# A helical minibinder against TIM22

A tryptophan flanked by phenylalanines and cysteines marks the middle of this site on TIM22, a subunit of the mitochondrial inner membrane import translocase, here from Coscinodiscophyceae. The binder was a 64-residue miniprotein with two helices facing the target. Every structure and effect below was computed rather than measured, by comparing predicted interfaces.

Target sequence: MFKACTDCHQRQYDKLKAKCTAMSHEERLALAKRTNAAAMGMIVAGFGCFGGLVGGLWHQMGAGALGAGFGGACGLWFGSCGVFEEAKLILQFDKELTATAAEENEEAV

Starting binder: SEEEKEFVRGLLDILDEIGEPAAEKAKGSPENLAFVKIAVAPGREALYANLEVLDLEDEAEAAS

Co-folded model of the target and the binder:
């Protein structure tokens, strides 16, 4: 169902927004950097799996070995996209919250 | 940072340099060719996503 899939995504978005709202600018930036670093690790591991796929092709290994390299690379790289999305959202929330604070300061003056 | 972005762009170049010979090697097998072509796409998407996040990080640091 479209609705069930959309509701799951919306709940994750709301949870992250609430977490970021409770954090300072510096805390949000640190969280985003840690999240991005984790995703970069997944990219590097994916290169390892892809290297195994390529090496297996070069040595004409069986379909099982090639499938393992393929599955590892795809899983890590697709998974990392989700982690990058989380980091992106954290930084977007920070941008919104910082802009709101700047507007309030300007009006108060 | 620009250094981090250059690193990620270098990874894109490496992916392309490895992917093209691997696809050529796999041309004799439709199954193996599919493995290479399908795996490269999420790799490129992940690297582009990484660059986007790095741009946002730089923007956030500049706003600090």
């Amino acid at each position: 169902m479209f609705k069930a899939c959309t509701d799951c995504h919306q709940r994750q978005y709301d949870k992250l927004k609430a977490k970021c709202t409770a954090m300072s600018h510096e805390e949000r930036l640190a969280l985003a950097k840690r999240t991005n670093a984790a995703a970069m690790g997944m990219i590097v591991a994916g290169f390892g799996c892809f290297g195994g796929l390529v090496g297996g092709l070069w040595h004409q290994m069986g379909a099982g070995a090639l499938g393992a390299g393929f599955g590892g690379a795809c899983g890590l790289w697709f998974g990392s996209c989700g982690v990058f999305e989380e980091a992106k959202l954290i930084l977007q929330f920070d941008k919104e919250l910082t802009a709101t604070a700047a507007e309030e300061n300007e009006e108060a003056v | 940072s620009e250094e981090e972005k250059e690193f990620v762009r270098g990874l894109l170049d490496i992916l392309d340099e490895i992917g093209e010979p691997a696809a050529e090697k796999a041309k004799g097998s439709p199954e193996n060719l599919a493995f290479v072509k399908i795996a490269v796409a999420p790799g490129r998407e992940a690297l582009y996503a990484n660059l986007e996040v790095l741009d946002l990080e730089d923007e956030a640091e500049a706003a600090s």

That tryptophan, the target's W77, lay in a hydrophobic stretch with I43, F47, F50 and F78. One end of the site offered L57 and W58, and the other the lysines K33, K88 and K95. Mutations were all in the binder, and each mutant was built on and compared with the baseline, the best design up to that point.

## The two ends of the interface

The first mutant, A26R with E52R, was predicted to bind about as well as the starting design. In helix 1, A26 had touched the target's L57, whereas the arginine lay against W58. In helix 2, R52 gave up the glutamate's salt bridge to the target's K88 and found no lasting partner. Other contacts shifted both ways, so gains may have offset losses. Neither mutation was kept.

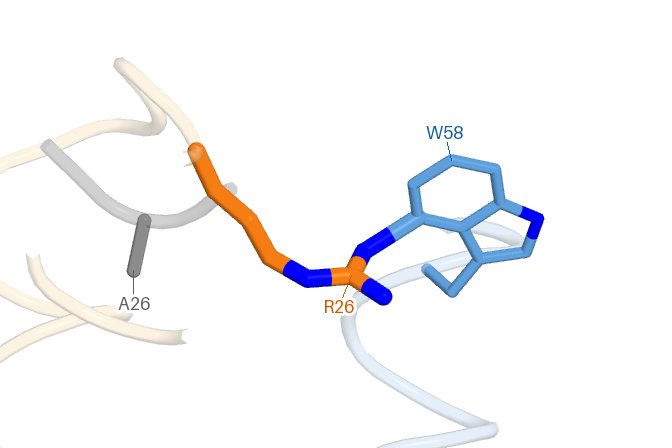
A26R near the target's W58, with the old binder laid onto the new pose, the old side chain in gray, the new one in orange and target residues in blue. Each close-up shows one of several predicted models, with close polar atoms joined by dashes; the description keeps to bonds found in a majority of the models.

E52Y with L56F also left predicted binding essentially unchanged. Y52 still rested on the target's K88, though without a salt bridge, while F56 kept the leucine's contacts with K88 and L91 and added Q92. Aromatic rings seemed to be tolerated along this edge, but they were not adopted.

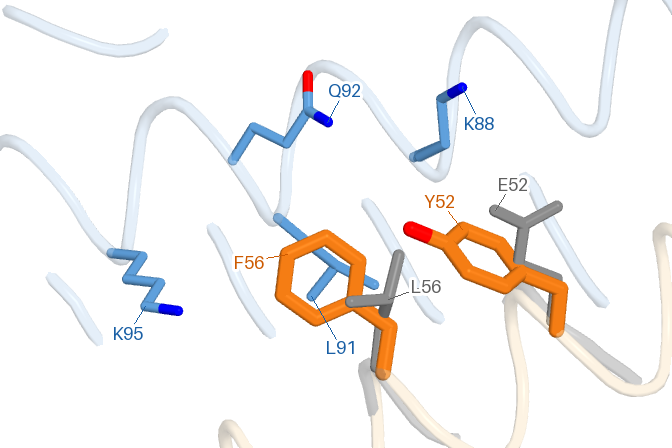
E52Y and L56F with the target's K88, L91, Q92 and K95.

N32M together with A60K underperformed in silico. M32 added the target's L66 to the asparagine's L57 contact, and K60 reached L29 and K95, where alanine had only grazed the surface. However, the binder's A26 lost L57, and its F35 lost L53 and L66. Disturbed packing or a lysine set beside another lysine could have been responsible; the paired mutations could not be told apart.

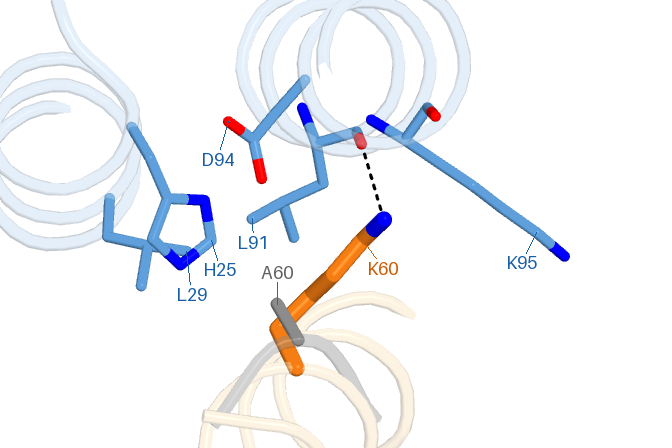
A60K among the target's H25, L29, L91, D94 and K95.

## Around the hydrophobic stretch

P42F was predicted to bind far better and became the baseline. In helix 2, the phenylalanine met the same target residues as the proline: C74, W77 and F78. The binder's A46 also gained W77, while A39 lost F70. A broad ring probably covered this aromatic patch more fully, and replacing proline restored a backbone hydrogen-bond donor, which may have steadied the helix.

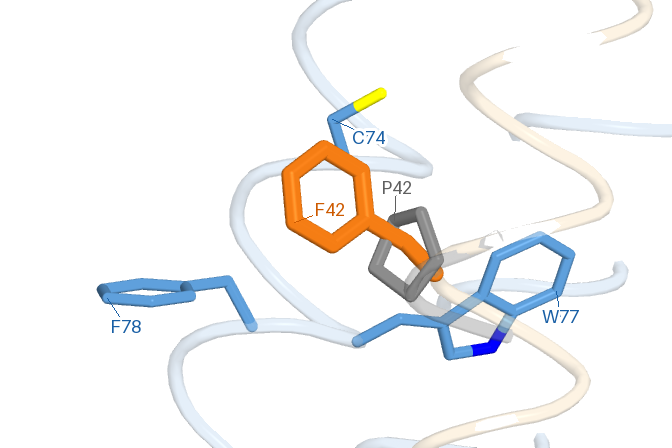
P42F against the target's C74, W77 and F78.

A49K, two turns further along, made no appreciable difference in silico. The lysine retained alanine's contact with the target's F84, reached C81 and formed a salt bridge with E85. Meanwhile, the binder's E52 stopped packing on K88 and sat near the like-charged E85, possibly cancelling the benefit. Alanine stayed.

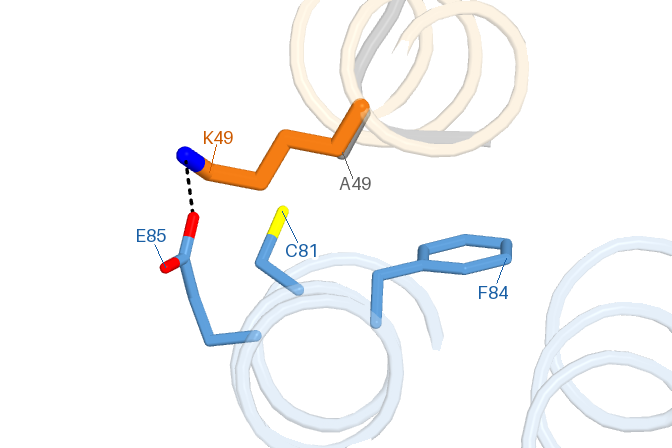
A49K beside the target's C81, F84 and E85.

With I18V in helix 1, predicted binding held level and the baseline stood. Valine touched the target's F50 and V54 just as isoleucine had, suggesting that the shorter branched side chain was sufficient.

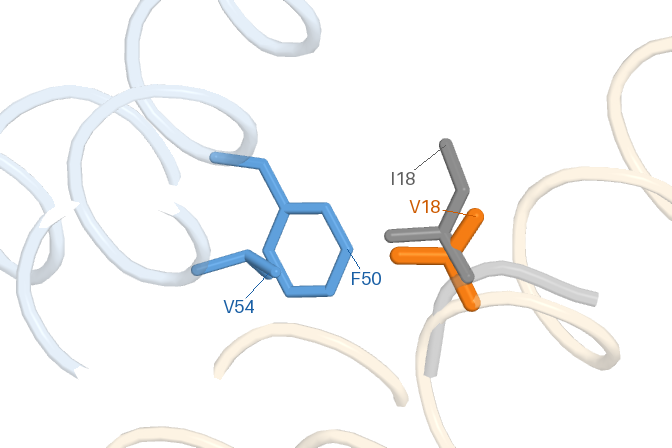
I18V facing the target's F50 and V54.

## Along the second helix

E57I neither outperformed nor underperformed in silico, and it was dropped. Isoleucine kept the glutamate's contacts with the target's K33 and L91 and added N36. The position apparently had little need for a negative charge.

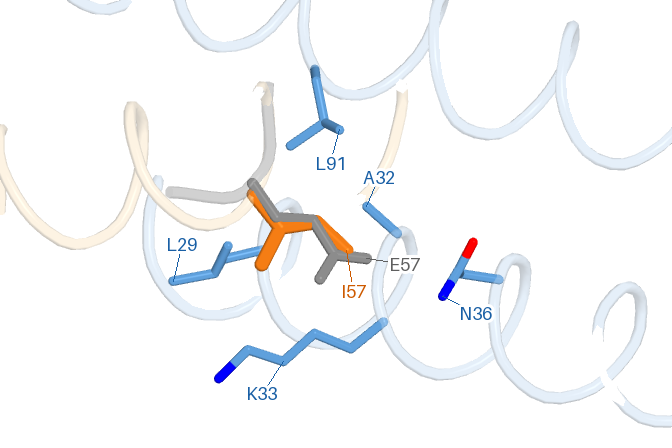
E57I with the target's L29, A32, K33, N36 and L91.

L47K was predicted to bind far worse. The lysine still lay on the target's I43 and F47, as the leucine had, but the binder's F42 lost W77. The likely cost was placing a charge against a nonpolar surface that could not replace the water around it. Touching the same residues did not make two side chains equivalent.

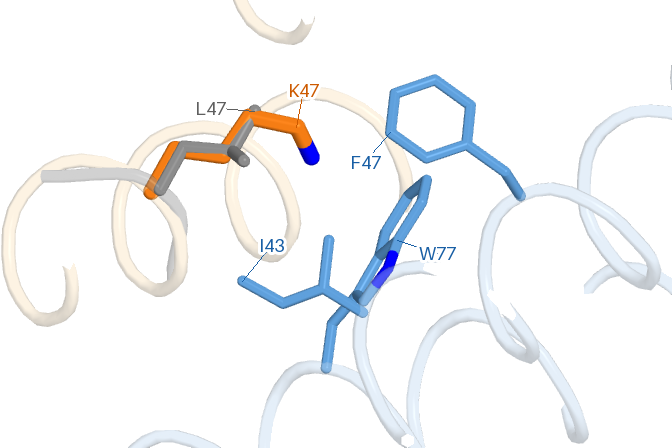
L47K near the target's I43, F47 and W77.

G43N also underperformed in silico by a wide margin. The binder's glycine had only brushed the target's W77, and the asparagine mutant gave no reliable pose from which to read contacts. Plausibly, having no side chain let the helix approach closely, leaving no room for a larger, polar residue.

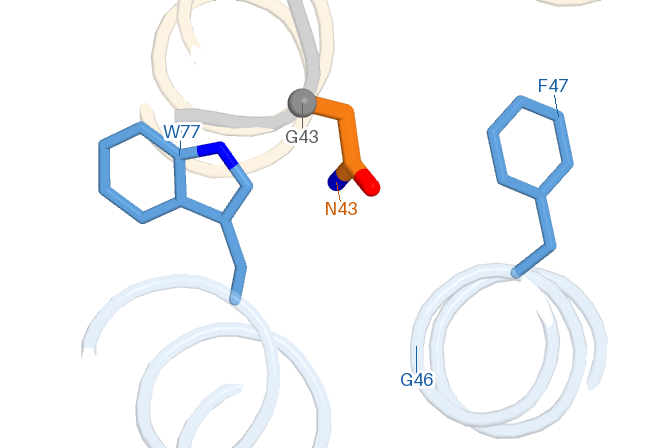
G43N by the target's G46, F47 and W77.

For F35L, the prediction was close to a tie, so phenylalanine remained for the next mutant. Its ring had spanned the target's L53, L66, G67 and F70, whereas leucine reached only F70. That broad coverage appeared to be dispensable.

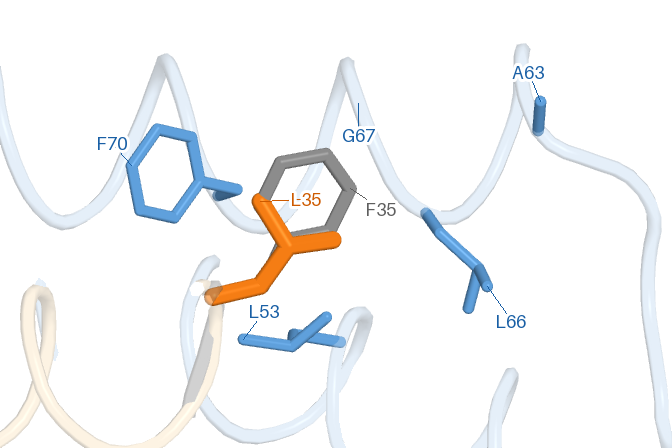
F35L with the target's L53, A63, L66, G67 and F70.

L56Q was predicted to bind much like the baseline and was not retained. Glutamine lay along the target's K88 and L91, as leucine had. Together with the earlier mutant carrying phenylalanine here, this suggested a permissive position.

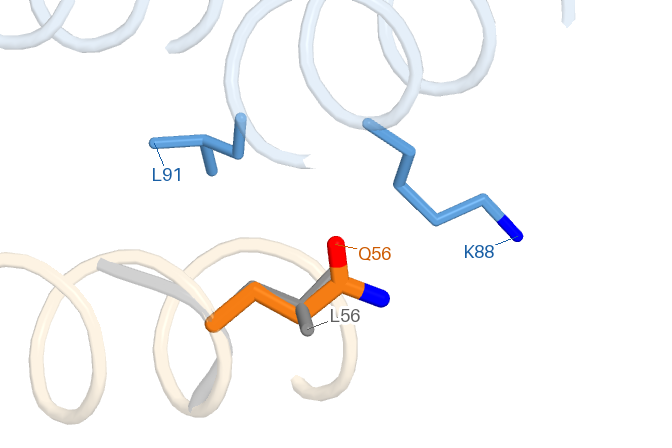
L56Q alongside the target's K88 and L91.

Shortening E59 by one carbon, in E59D, had no clear effect on predicted binding. Aspartate lost the salt bridge to the target's K95 and made no other stable contact. The bridge probably contributed little, as is common for ion pairs exposed to water. The baseline kept its glutamate.

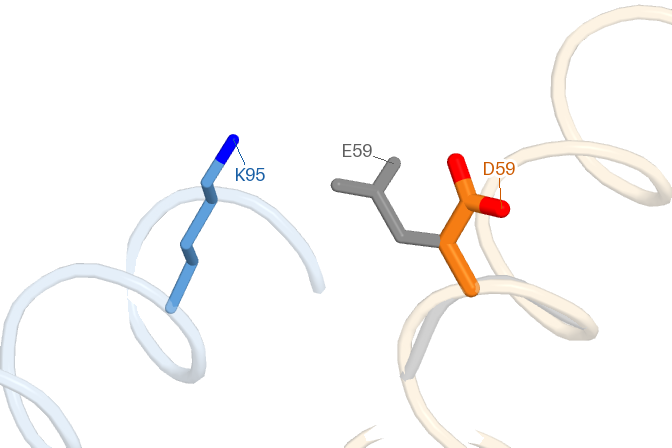
E59D near the target's K95.

R9K combined with F35K outperformed the baseline in silico, and both mutations were carried forward. Position 9, in helix 1, had no persistent target contact as either arginine or lysine. K35 touched only the target's F70, letting go of L53, L66 and G67 as leucine had. These contacts did not explain the gain, and neither mutation could be credited alone.

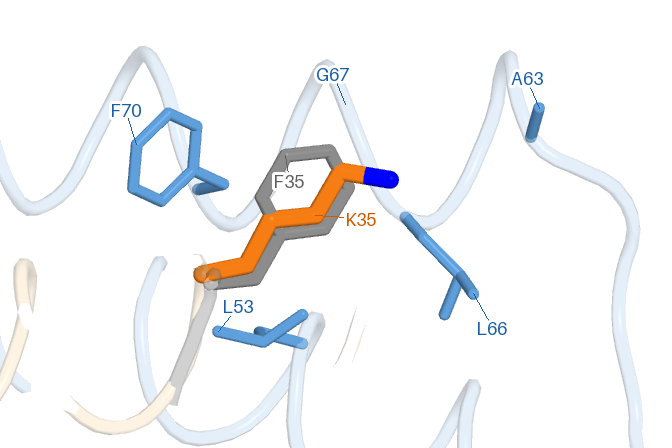
F35K with the target's L53, A63, L66, G67 and F70.

## The first helix beside the target's L57 and W58

P21K with A22V was predicted to bind worse than this new baseline. K21 settled on the target's W58, which proline had hardly reached, and V22 added L57 and W58 to alanine's V54 contact. Yet the binder's I18 lost V54, and both K25 and A26 lost L57. The added bulk may have displaced the helix, though either mutation could have been the cause.

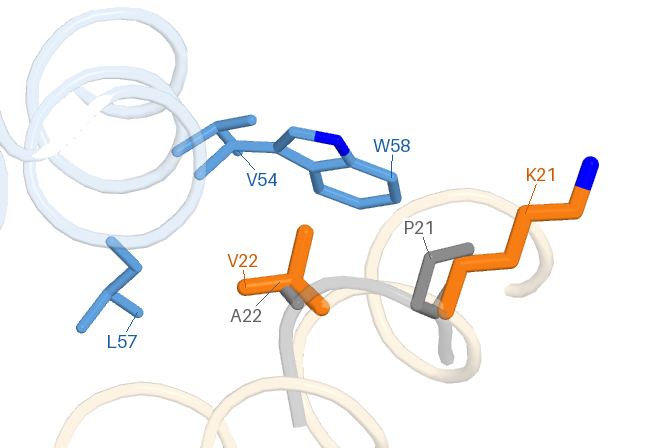
P21K and A22V beside the target's V54, L57 and W58.

A26G underperformed heavily in silico. Glycine lost alanine's contact with the target's L57 and merely skimmed W58; the binder's K25 lost both residues, and I18 lost F50. The earlier mutant containing R26 had also lacked the L57 contact at this position without a net penalty. Glycine's flexibility, or the absence of any side chain, was therefore the likelier problem.

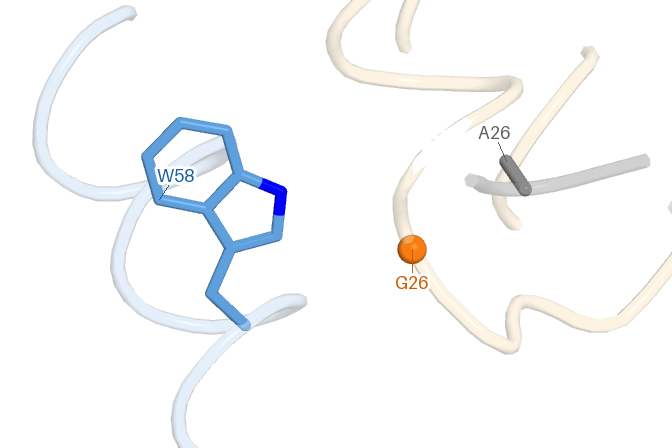
A26G near the target's W58, with the old binder laid onto the new pose.

## The middle and tail of the second helix

A46G paired with E61D was predicted to bind much worse. A46 had nestled against the target's I43 and W77, while glycine made only glancing contact with I43, S80 and F84. D61 lost the glutamate's packing on L29 and its salt bridge to K33. Either loss, or a helix loosened by glycine, might have caused the drop.

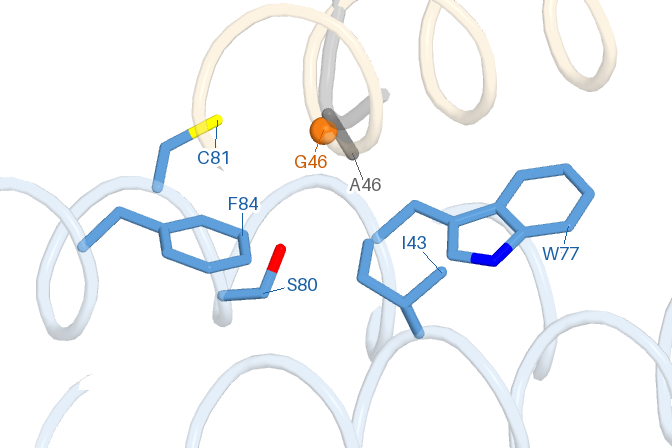
A46G among the target's I43, W77, S80, C81 and F84.

## The resulting design

The best design carried R9K, F35K and P42F. It was predicted to bind far better than the start, and its interface was modelled with confidence.

Final binder: SEEEKEFVKGLLDILDEIGEPAAEKAKGSPENLAKVKIAVAFGREALYANLEVLDLEDEAEAAS

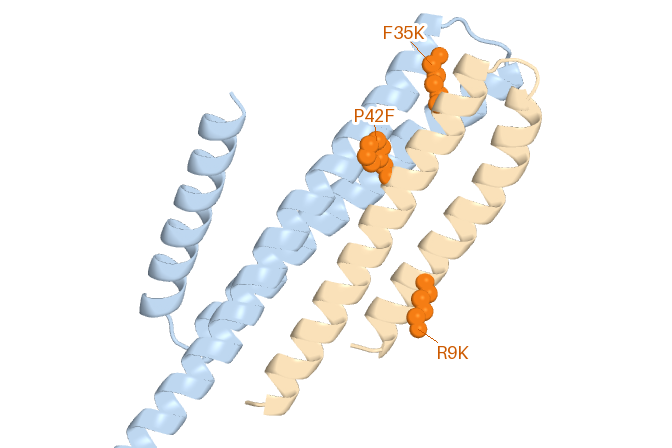
The whole final complex, with the target in pale blue, the binder in pale orange and side chains that differ from the start as orange spheres.

## What TIM22 wants from a binder

The predictions favored a closely fitted, nonpolar centre: phenylalanine at binder position 42 against the target's C74, W77 and F78, glycine at 43, and leucine at 47 against the target's I43 and F47. In helix 1, a branched hydrophobic residue at 18 suited the target's F50 and V54, and alanine at 26 fared far better than glycine. The binder's F7, L11 and L15 also lined the interface, but were never varied.

Evidence from paired mutations supported keeping the binder's A46 and E61 and adopting K9 with K35. Binder positions 49, 52, 56, 57 and 59 appeared tolerant, and gaining or losing a salt bridge among them brought little net change.

The predictions argued most strongly against a charge at binder position 47, asparagine at 43, glycine at 26, and the A46G and E61D pair. They also disfavored the bulkier pairs tried at 21 and 22 and at 32 and 60, whose new contacts came with losses among their neighbours.